Designing a minibinder for an M67 family metallopeptidase

The target is an M67 family metallopeptidase from a Nitrososphaerota archaeon.

Target sequence: MTLKIPRRVFDEIDAHAREAYPEECCGLLIATGEKKVVDCVRMKNEYPGPKQDRYHIDPLELYRTDRAASQRGLVVAGIYHSHPDYPATLSRFDLDHAFPWYSYLVVSVGRGGTNDRKSWTPNEKRTGAAEEPIEVVEG

Starting binder: MSFEEKVKEVLSLFEKVKEENGGSLSISFPDTVREALEEAPENGDEIMLDLAAFFVEKYIKYLARRKSR

Predicted complex (target, then binder):
């Protein structure tokens, strides 16, 4: 499947990643269908240690956001996070904490801004992830 | 929904997930979700039961979508 994201949502994610640099940022992708994104929600990176290569989303905040989206007829389709100064691939740590029902949009960010964006779908066993095509749509 | 009804629902969902996976889970849940599922009748923590039910429901829906492909 293809992850369809409006340009404005990418711009917001890019802004979040730049504001957090050199720490990882994270947030949620809100969609009308499983893979048609309409919005994003910034999340606080709750990782208790150094945040330059780690993120954590409070599961209660994820749950509450999911319920709010559902009341609007929307879904949480995935999670985004940034990789300051390293590639847009899922680390072993990322995979160990990932769910196979979400898309994982990773943005590689440096001092000059976003360098790369890739989306991943973890396999059920968390032994790897498949790259998911991205389509930037107007809006 | 009463707390007792919520506990029963979460335990029913958890057992369904285990049965569909040969008596074990194929993915890991956060530790707090596993603890709630294992201790739900004794804990009384309604928020943690809601969280546990949320993750179990997502997994069940994921399995259903995978099989329909």
């Amino acid at each position: 499947m293809t992850l369809k994201i409006p340009r404005r949502v990418f711009d917001e994610i890019d802004a979040h990643a730049r504001e957090a640099y050199p720490e990882e940022c994270c947030g949620l992708l809100i969609a009308t269908g499983e893979k048609k994104v309409v919005d994003c929600v910034r999340m606080k990176n709750e990782y208790p240690g150094p945040k330059q290569d780690r993120y954590h989303i409070d599961p209660l905040e994820l749950y509450r956001t999911d319920r709010a989206a559902s009341q609007r007829g929307l879904v949480v389709a995935g999670i985004y996070h940034s990789h300051p100064d390293y590639p847009a691939t899922l680390s072993r740590f990322d995979l160990d904490h990932a769910f196979p029902w979400y898309s994982y949009l990773v943005v590689s960010v440096g001092r000059g801004g976003t360098n790369d964006r890739k989306s991943w779908t973890p396999n059920e066993k968390r032994t790897g992830a498949a790259e998911e095509p991205i389509e930037v749509v107007e809006g | 929904m009463s707390f007792e009804e919520k506990v029963k629902e979460v335990l029913s969902l958890f057992e369904k997930v285990k049965e569909e996976n040969g008596g074990s889970l194929s993915i890991s849940f956060p530790d707090t979700v596993r603890e709630a599922l294992e201790e739900a009748p004794e804990n009384g923590d309604e928020i943690m039961l809601d969280l546990a039910a949320f993750f179990v429901e997502k997994y069940i829906k994921y399995l259903a979508r995978r099989k329909s492909r």

All structures and outcomes here are computed predictions, not laboratory measurements.

1. Problem: What does S26→N do in a loop of the starting binder? Solution: Predicted binding is about the same, so the parent stays. Serine hydrogen-bonds to target E124, whereas asparagine makes a backbone hydrogen bond with target R126. Binder S28 loses its own backbone bond to R126, which suggests that contacts are merely reshuffled.

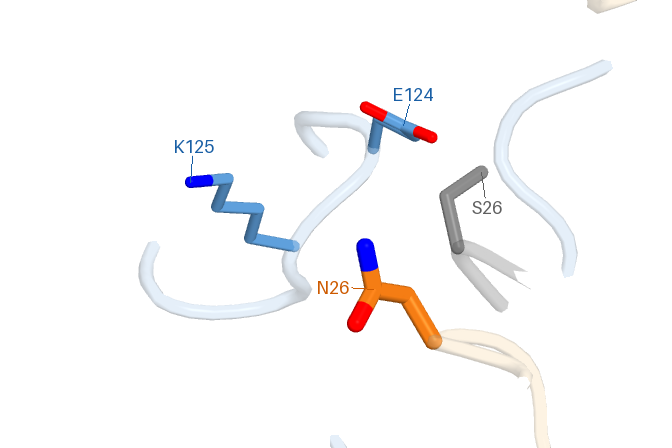
S26→N beside target E124 and K125, with the old side chain gray, the new one orange and target residues blue. Here and below, any dashes link polar atoms that lie close in one sampled model; a bond that most other predictions lack is treated as absent in the text.

2. Problem: How does K58→M + R66→F + R69→I, in helix 3 and the tail, fare? Solution: It is predicted to weaken binding greatly. In the parent, K58 and R66 form salt bridges with target D66 and E124, while R69 has no lasting contact. The mutant cannot be placed reliably on the target. Losing those charge pairs is a plausible cause, but no change is isolated.

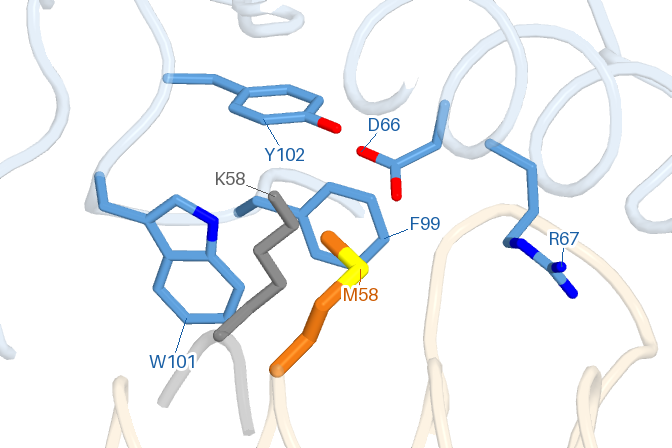
K58→M with target D66, R67, F99, W101 and Y102.

3. Problem: What follows from I47→E in helix 3? Solution: The change is predicted to strengthen binding, and this mutant becomes the parent. Isoleucine rests against target L60. Glutamate keeps that contact and adds a salt bridge to target R64, so it probably suits a spot where a hydrophobic side chain adjoins a positive charge.

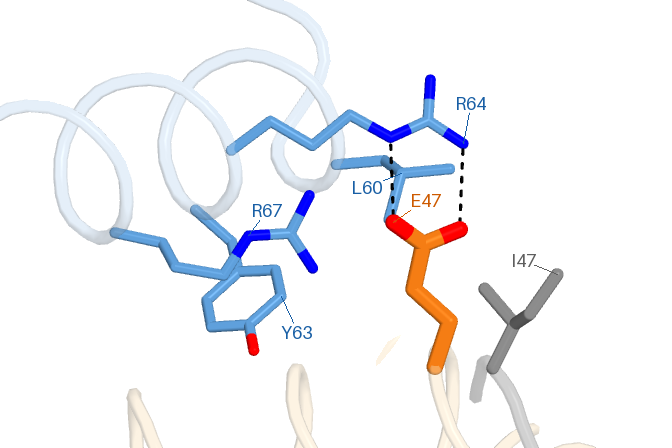
I47→E with target L60, Y63, R64 and R67.

4. Problem: What about D50→E + F54→W + R66→K, all in helix 3? Solution: Modelled binding is essentially unchanged, and the parent is kept. The longer E50 adds a hydrogen bond to target Y63 and a salt bridge to R67. Binder W54 adds a hydrogen bond to target D66, and binder K66 preserves the bridge to target E124. Contacts lost by binder S28 and F55 may offset these gains.

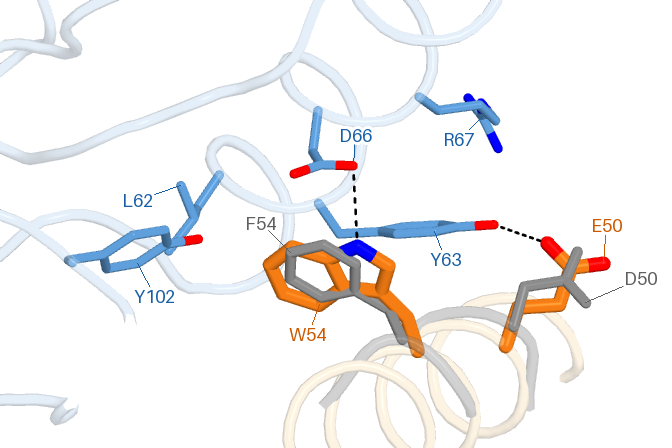
F54→W and D50→E with target L62, Y63, D66 and R67.

5. Problem: How does the binder respond to F54→R? Solution: Binding is predicted to weaken sharply. The parent's ring lies against target L62, Y63 and D66, while the mutant has no dependable bound arrangement. A flexible, charged side chain is probably a poor substitute on this partly hydrophobic patch.

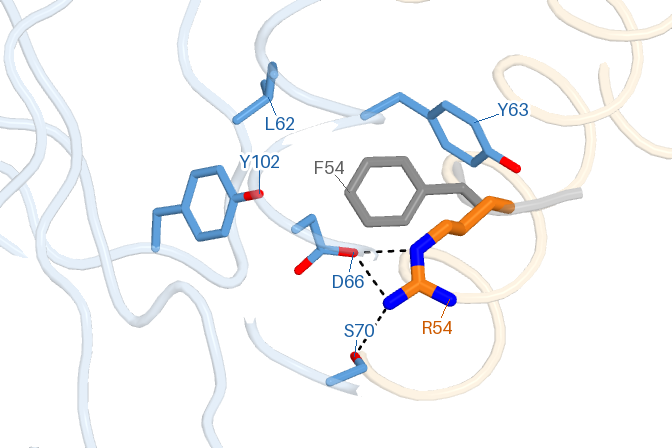
F54→R with target L62, Y63, D66 and Y102.

6. Problem: What is the effect of D50→Y, one helical turn earlier? Solution: It is predicted to weaken binding. Aspartate touches target Y63, but tyrosine finds no stable partner, and binder F55 loses target P59. The larger ring may fit poorly here and shift the helix.

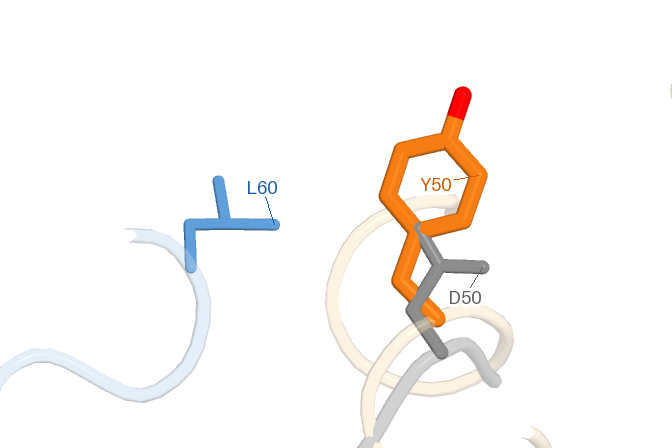
D50→Y near target L60, with the old binder overlaid on the new pose.

7. Problem: What happens with R34→D + R65→K + R66→L, in helices 2 and 3? Solution: Together they are predicted to strengthen binding, and all three carry forward. Binder positions 34 and 65 have no persistent target contact before or after. L66 still leans on target E124 but cannot form arginine's salt bridge, while binder I27 trades target E124 for W101. These contacts do not clearly explain the gain, and no single change can take the credit.

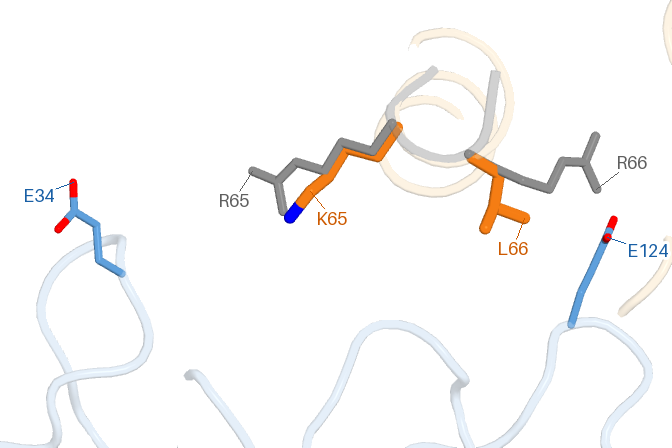
R66→L and R65→K with target E34 and E124.

8. Problem: What comes of F54→Y, which adds a hydroxyl to the ring? Solution: This mutant is predicted to weaken binding. Tyrosine retains target Y63 and D66, reaches L62, and hydrogen-bonds to D66 and Y102, while binder F55 loses target L62. The new bonds may not repay the cost of taking the hydroxyl out of water and disturbing its neighbour.

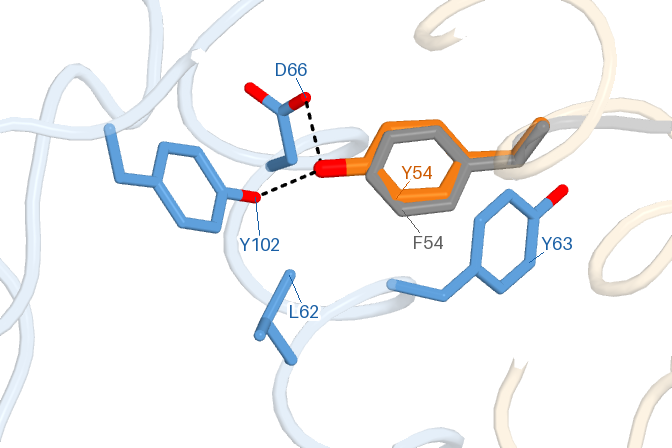
F54→Y with target L62, Y63, D66 and Y102.

9. Problem: How does I27→Q + F55→W + L66→I, in helices 2 and 3, compare with the parent? Solution: The combination is predicted to weaken binding. Binder I27 sits against target P100, W101 and R126, whereas glutamine only grazes R126. W55 gains target W101 and Y102 but gives up P59, and binder I66 lets go of target E124. Lost packing may outweigh what the larger ring adds.

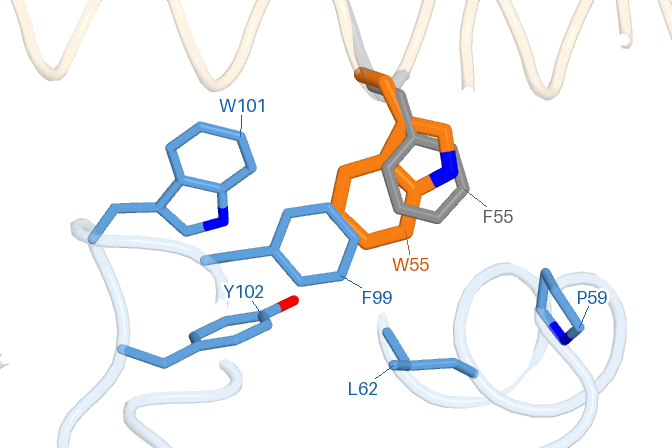
F55→W with target P59, L62, F99, W101 and Y102.

10. Problem: What does P30→K do in helix 2? Solution: It is predicted to strengthen binding greatly, giving a new parent. Proline touches target P59 and F99, while lysine has no settled contact. Instead, binder S24 and L25 gain backbone hydrogen bonds to target R126, and binder S26 bonds to the backbone of target H97. Binder I27 leaves target P100 and W101. Removing the rigid proline probably lets this whole stretch settle differently.

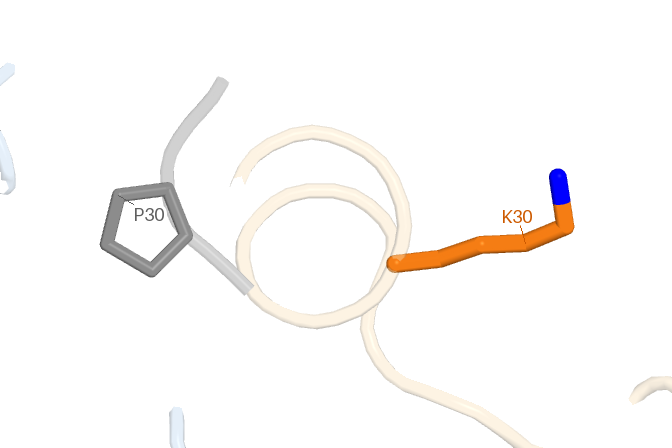
P30→K, with the old binder overlaid on the new pose and no target residue near enough to draw.

11. Problem: Where does F55→I in helix 3 lead? Solution: Binding is predicted to weaken. Phenylalanine spans target P59, F99 and W101, but isoleucine reaches only F99. The smaller, branched side chain seems unable to cover this hydrophobic surface.

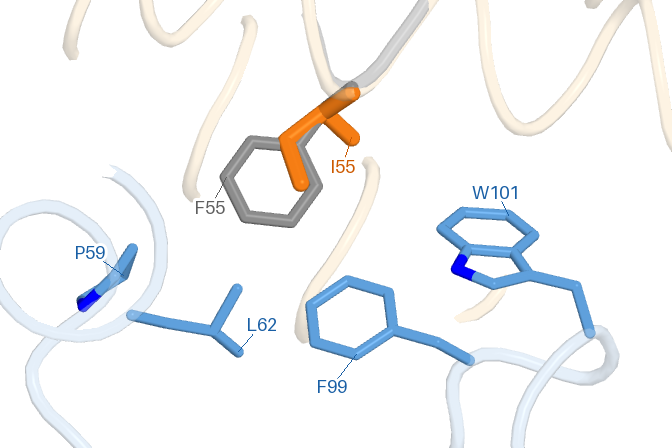
F55→I with target P59, L62, F99 and W101.

12. Problem: What about G23→E, in the loop before helix 2? Solution: Predicted binding holds about level, so the parent remains. Neither residue engages the target steadily and no other contact shifts, consistent with a position outside the interface.

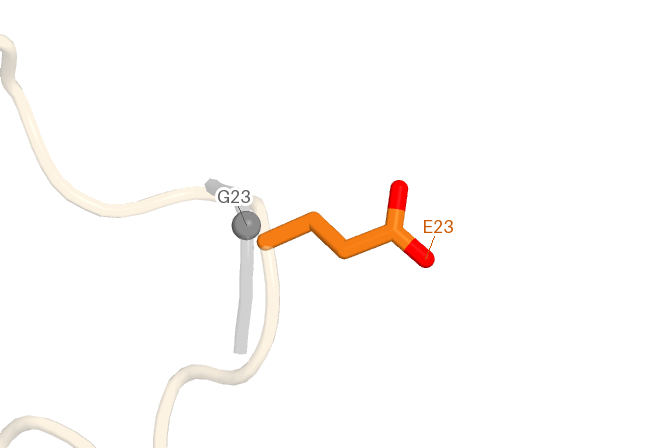
G23→E, with no target residue near enough to draw.

13. Problem: How does V10→T + F29→S + F54→W, one change in each helix, fare? Solution: The set is predicted to weaken binding severely. Binder position 10 stays off the target, S29 touches target F99 as phenylalanine does, and binder W54 adds target L62 and a hydrogen bond to D66. Binder S26, however, loses its bond to the backbone of target H97. This mutant alone cannot show which change is responsible.

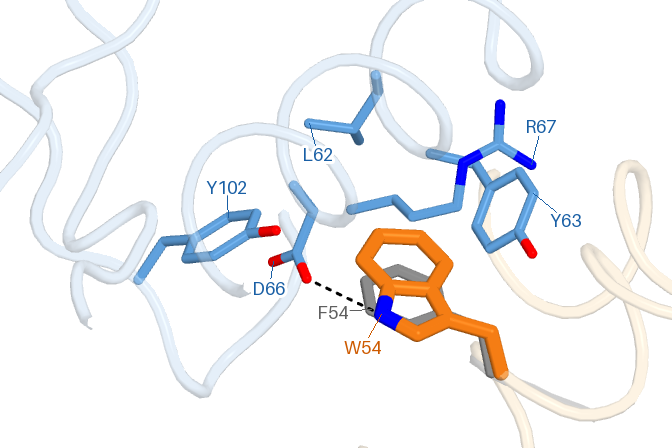
F54→W with target L62, Y63, D66, R67 and Y102.

14. Problem: What does F29→S do by itself? Solution: It too is predicted to weaken binding greatly, so it could account for the previous result. Serine still meets target F99, but binder I27 loses target D96. A small polar group offers far less surface than an aromatic ring, and the ring may also help to position helix 2.

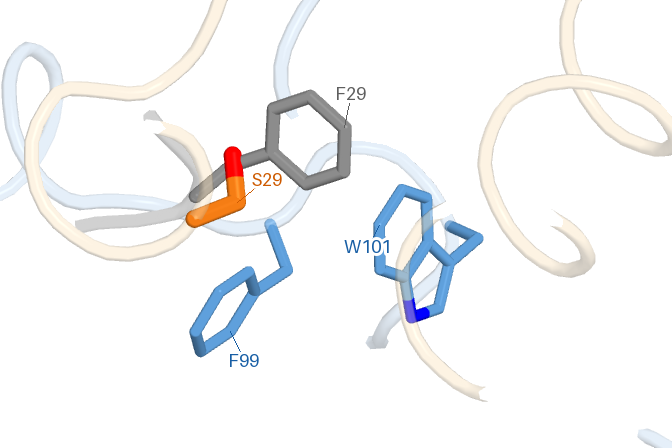
F29→S with target F99 and W101.

15. Problem: What results from F14→W + F54→W + F55→I, in helices 1 and 3? Solution: These changes are predicted to weaken binding. Position 14 has no regular target contact, and W54 again bonds to target D66. Binder I55 only brushes target W101, and binder S26 and S28 lose their bonds to the backbone of target H97. The decline agrees with F55→I alone, though the other changes may contribute.

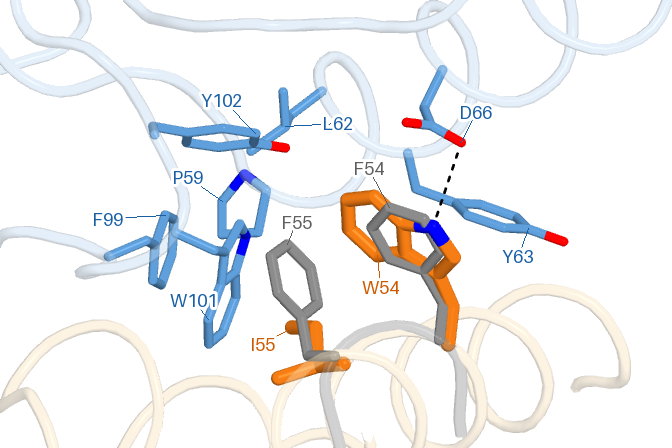
F54→W and F55→I with target P59, L62, Y63, D66, F99 and W101.

16. Problem: How does the loop change S26→N behave in the present parent? Solution: This time it is predicted to weaken binding. Asparagine keeps serine's bonds to the backbone of target H97 and A98 and adds one to D96, but binder Y59 loses target P100. The contacts give no clear cause. Perhaps the loop, tolerant in mutant 1, has less room in its new position.

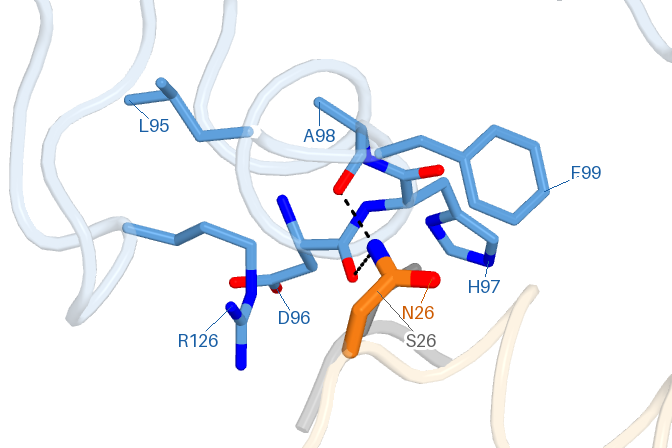
S26→N with target D96, H97, A98 and R126.

The best design is mutant 10, which carries P30→K + R34→D + I47→E + R65→K + R66→L. It has a confidently modelled interface and is predicted to bind far more strongly than the start.

Final binder: MSFEEKVKEVLSLFEKVKEENGGSLSISFKDTVDEALEEAPENGDEEMLDLAAFFVEKYIKYLAKLKSR

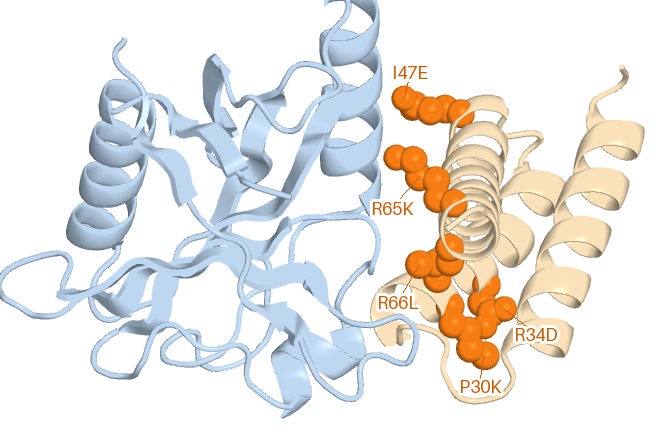
The whole final complex, with the target pale blue, the binder pale orange and side chains that differ from the start as orange spheres.

The predictions favor a binder with an aromatic centre: F29 against target F99, F54 against target Y63 and D66, and F55 across target P59, F99 and W101. Around it, binder L51 covers target L60 and Y63, while binder K58, Y59 and Y62 gather at target W101. At one edge, glutamate at binder position 47 suits target L60 and R64. At the other, the predictions favor lysine over proline at 30 and a small serine at 26, with binder residues 24 to 28 hydrogen-bonding to target R126 and the backbone of D96 to A98.

The predictions disfavor shrinking binder F29 or F55, arginine or tyrosine at 54, tyrosine at 50, and making 58, 66 and 69 hydrophobic together. Extra hydrogen bonds alone do not assure stronger predicted binding, so the aromatic packing is the part to preserve.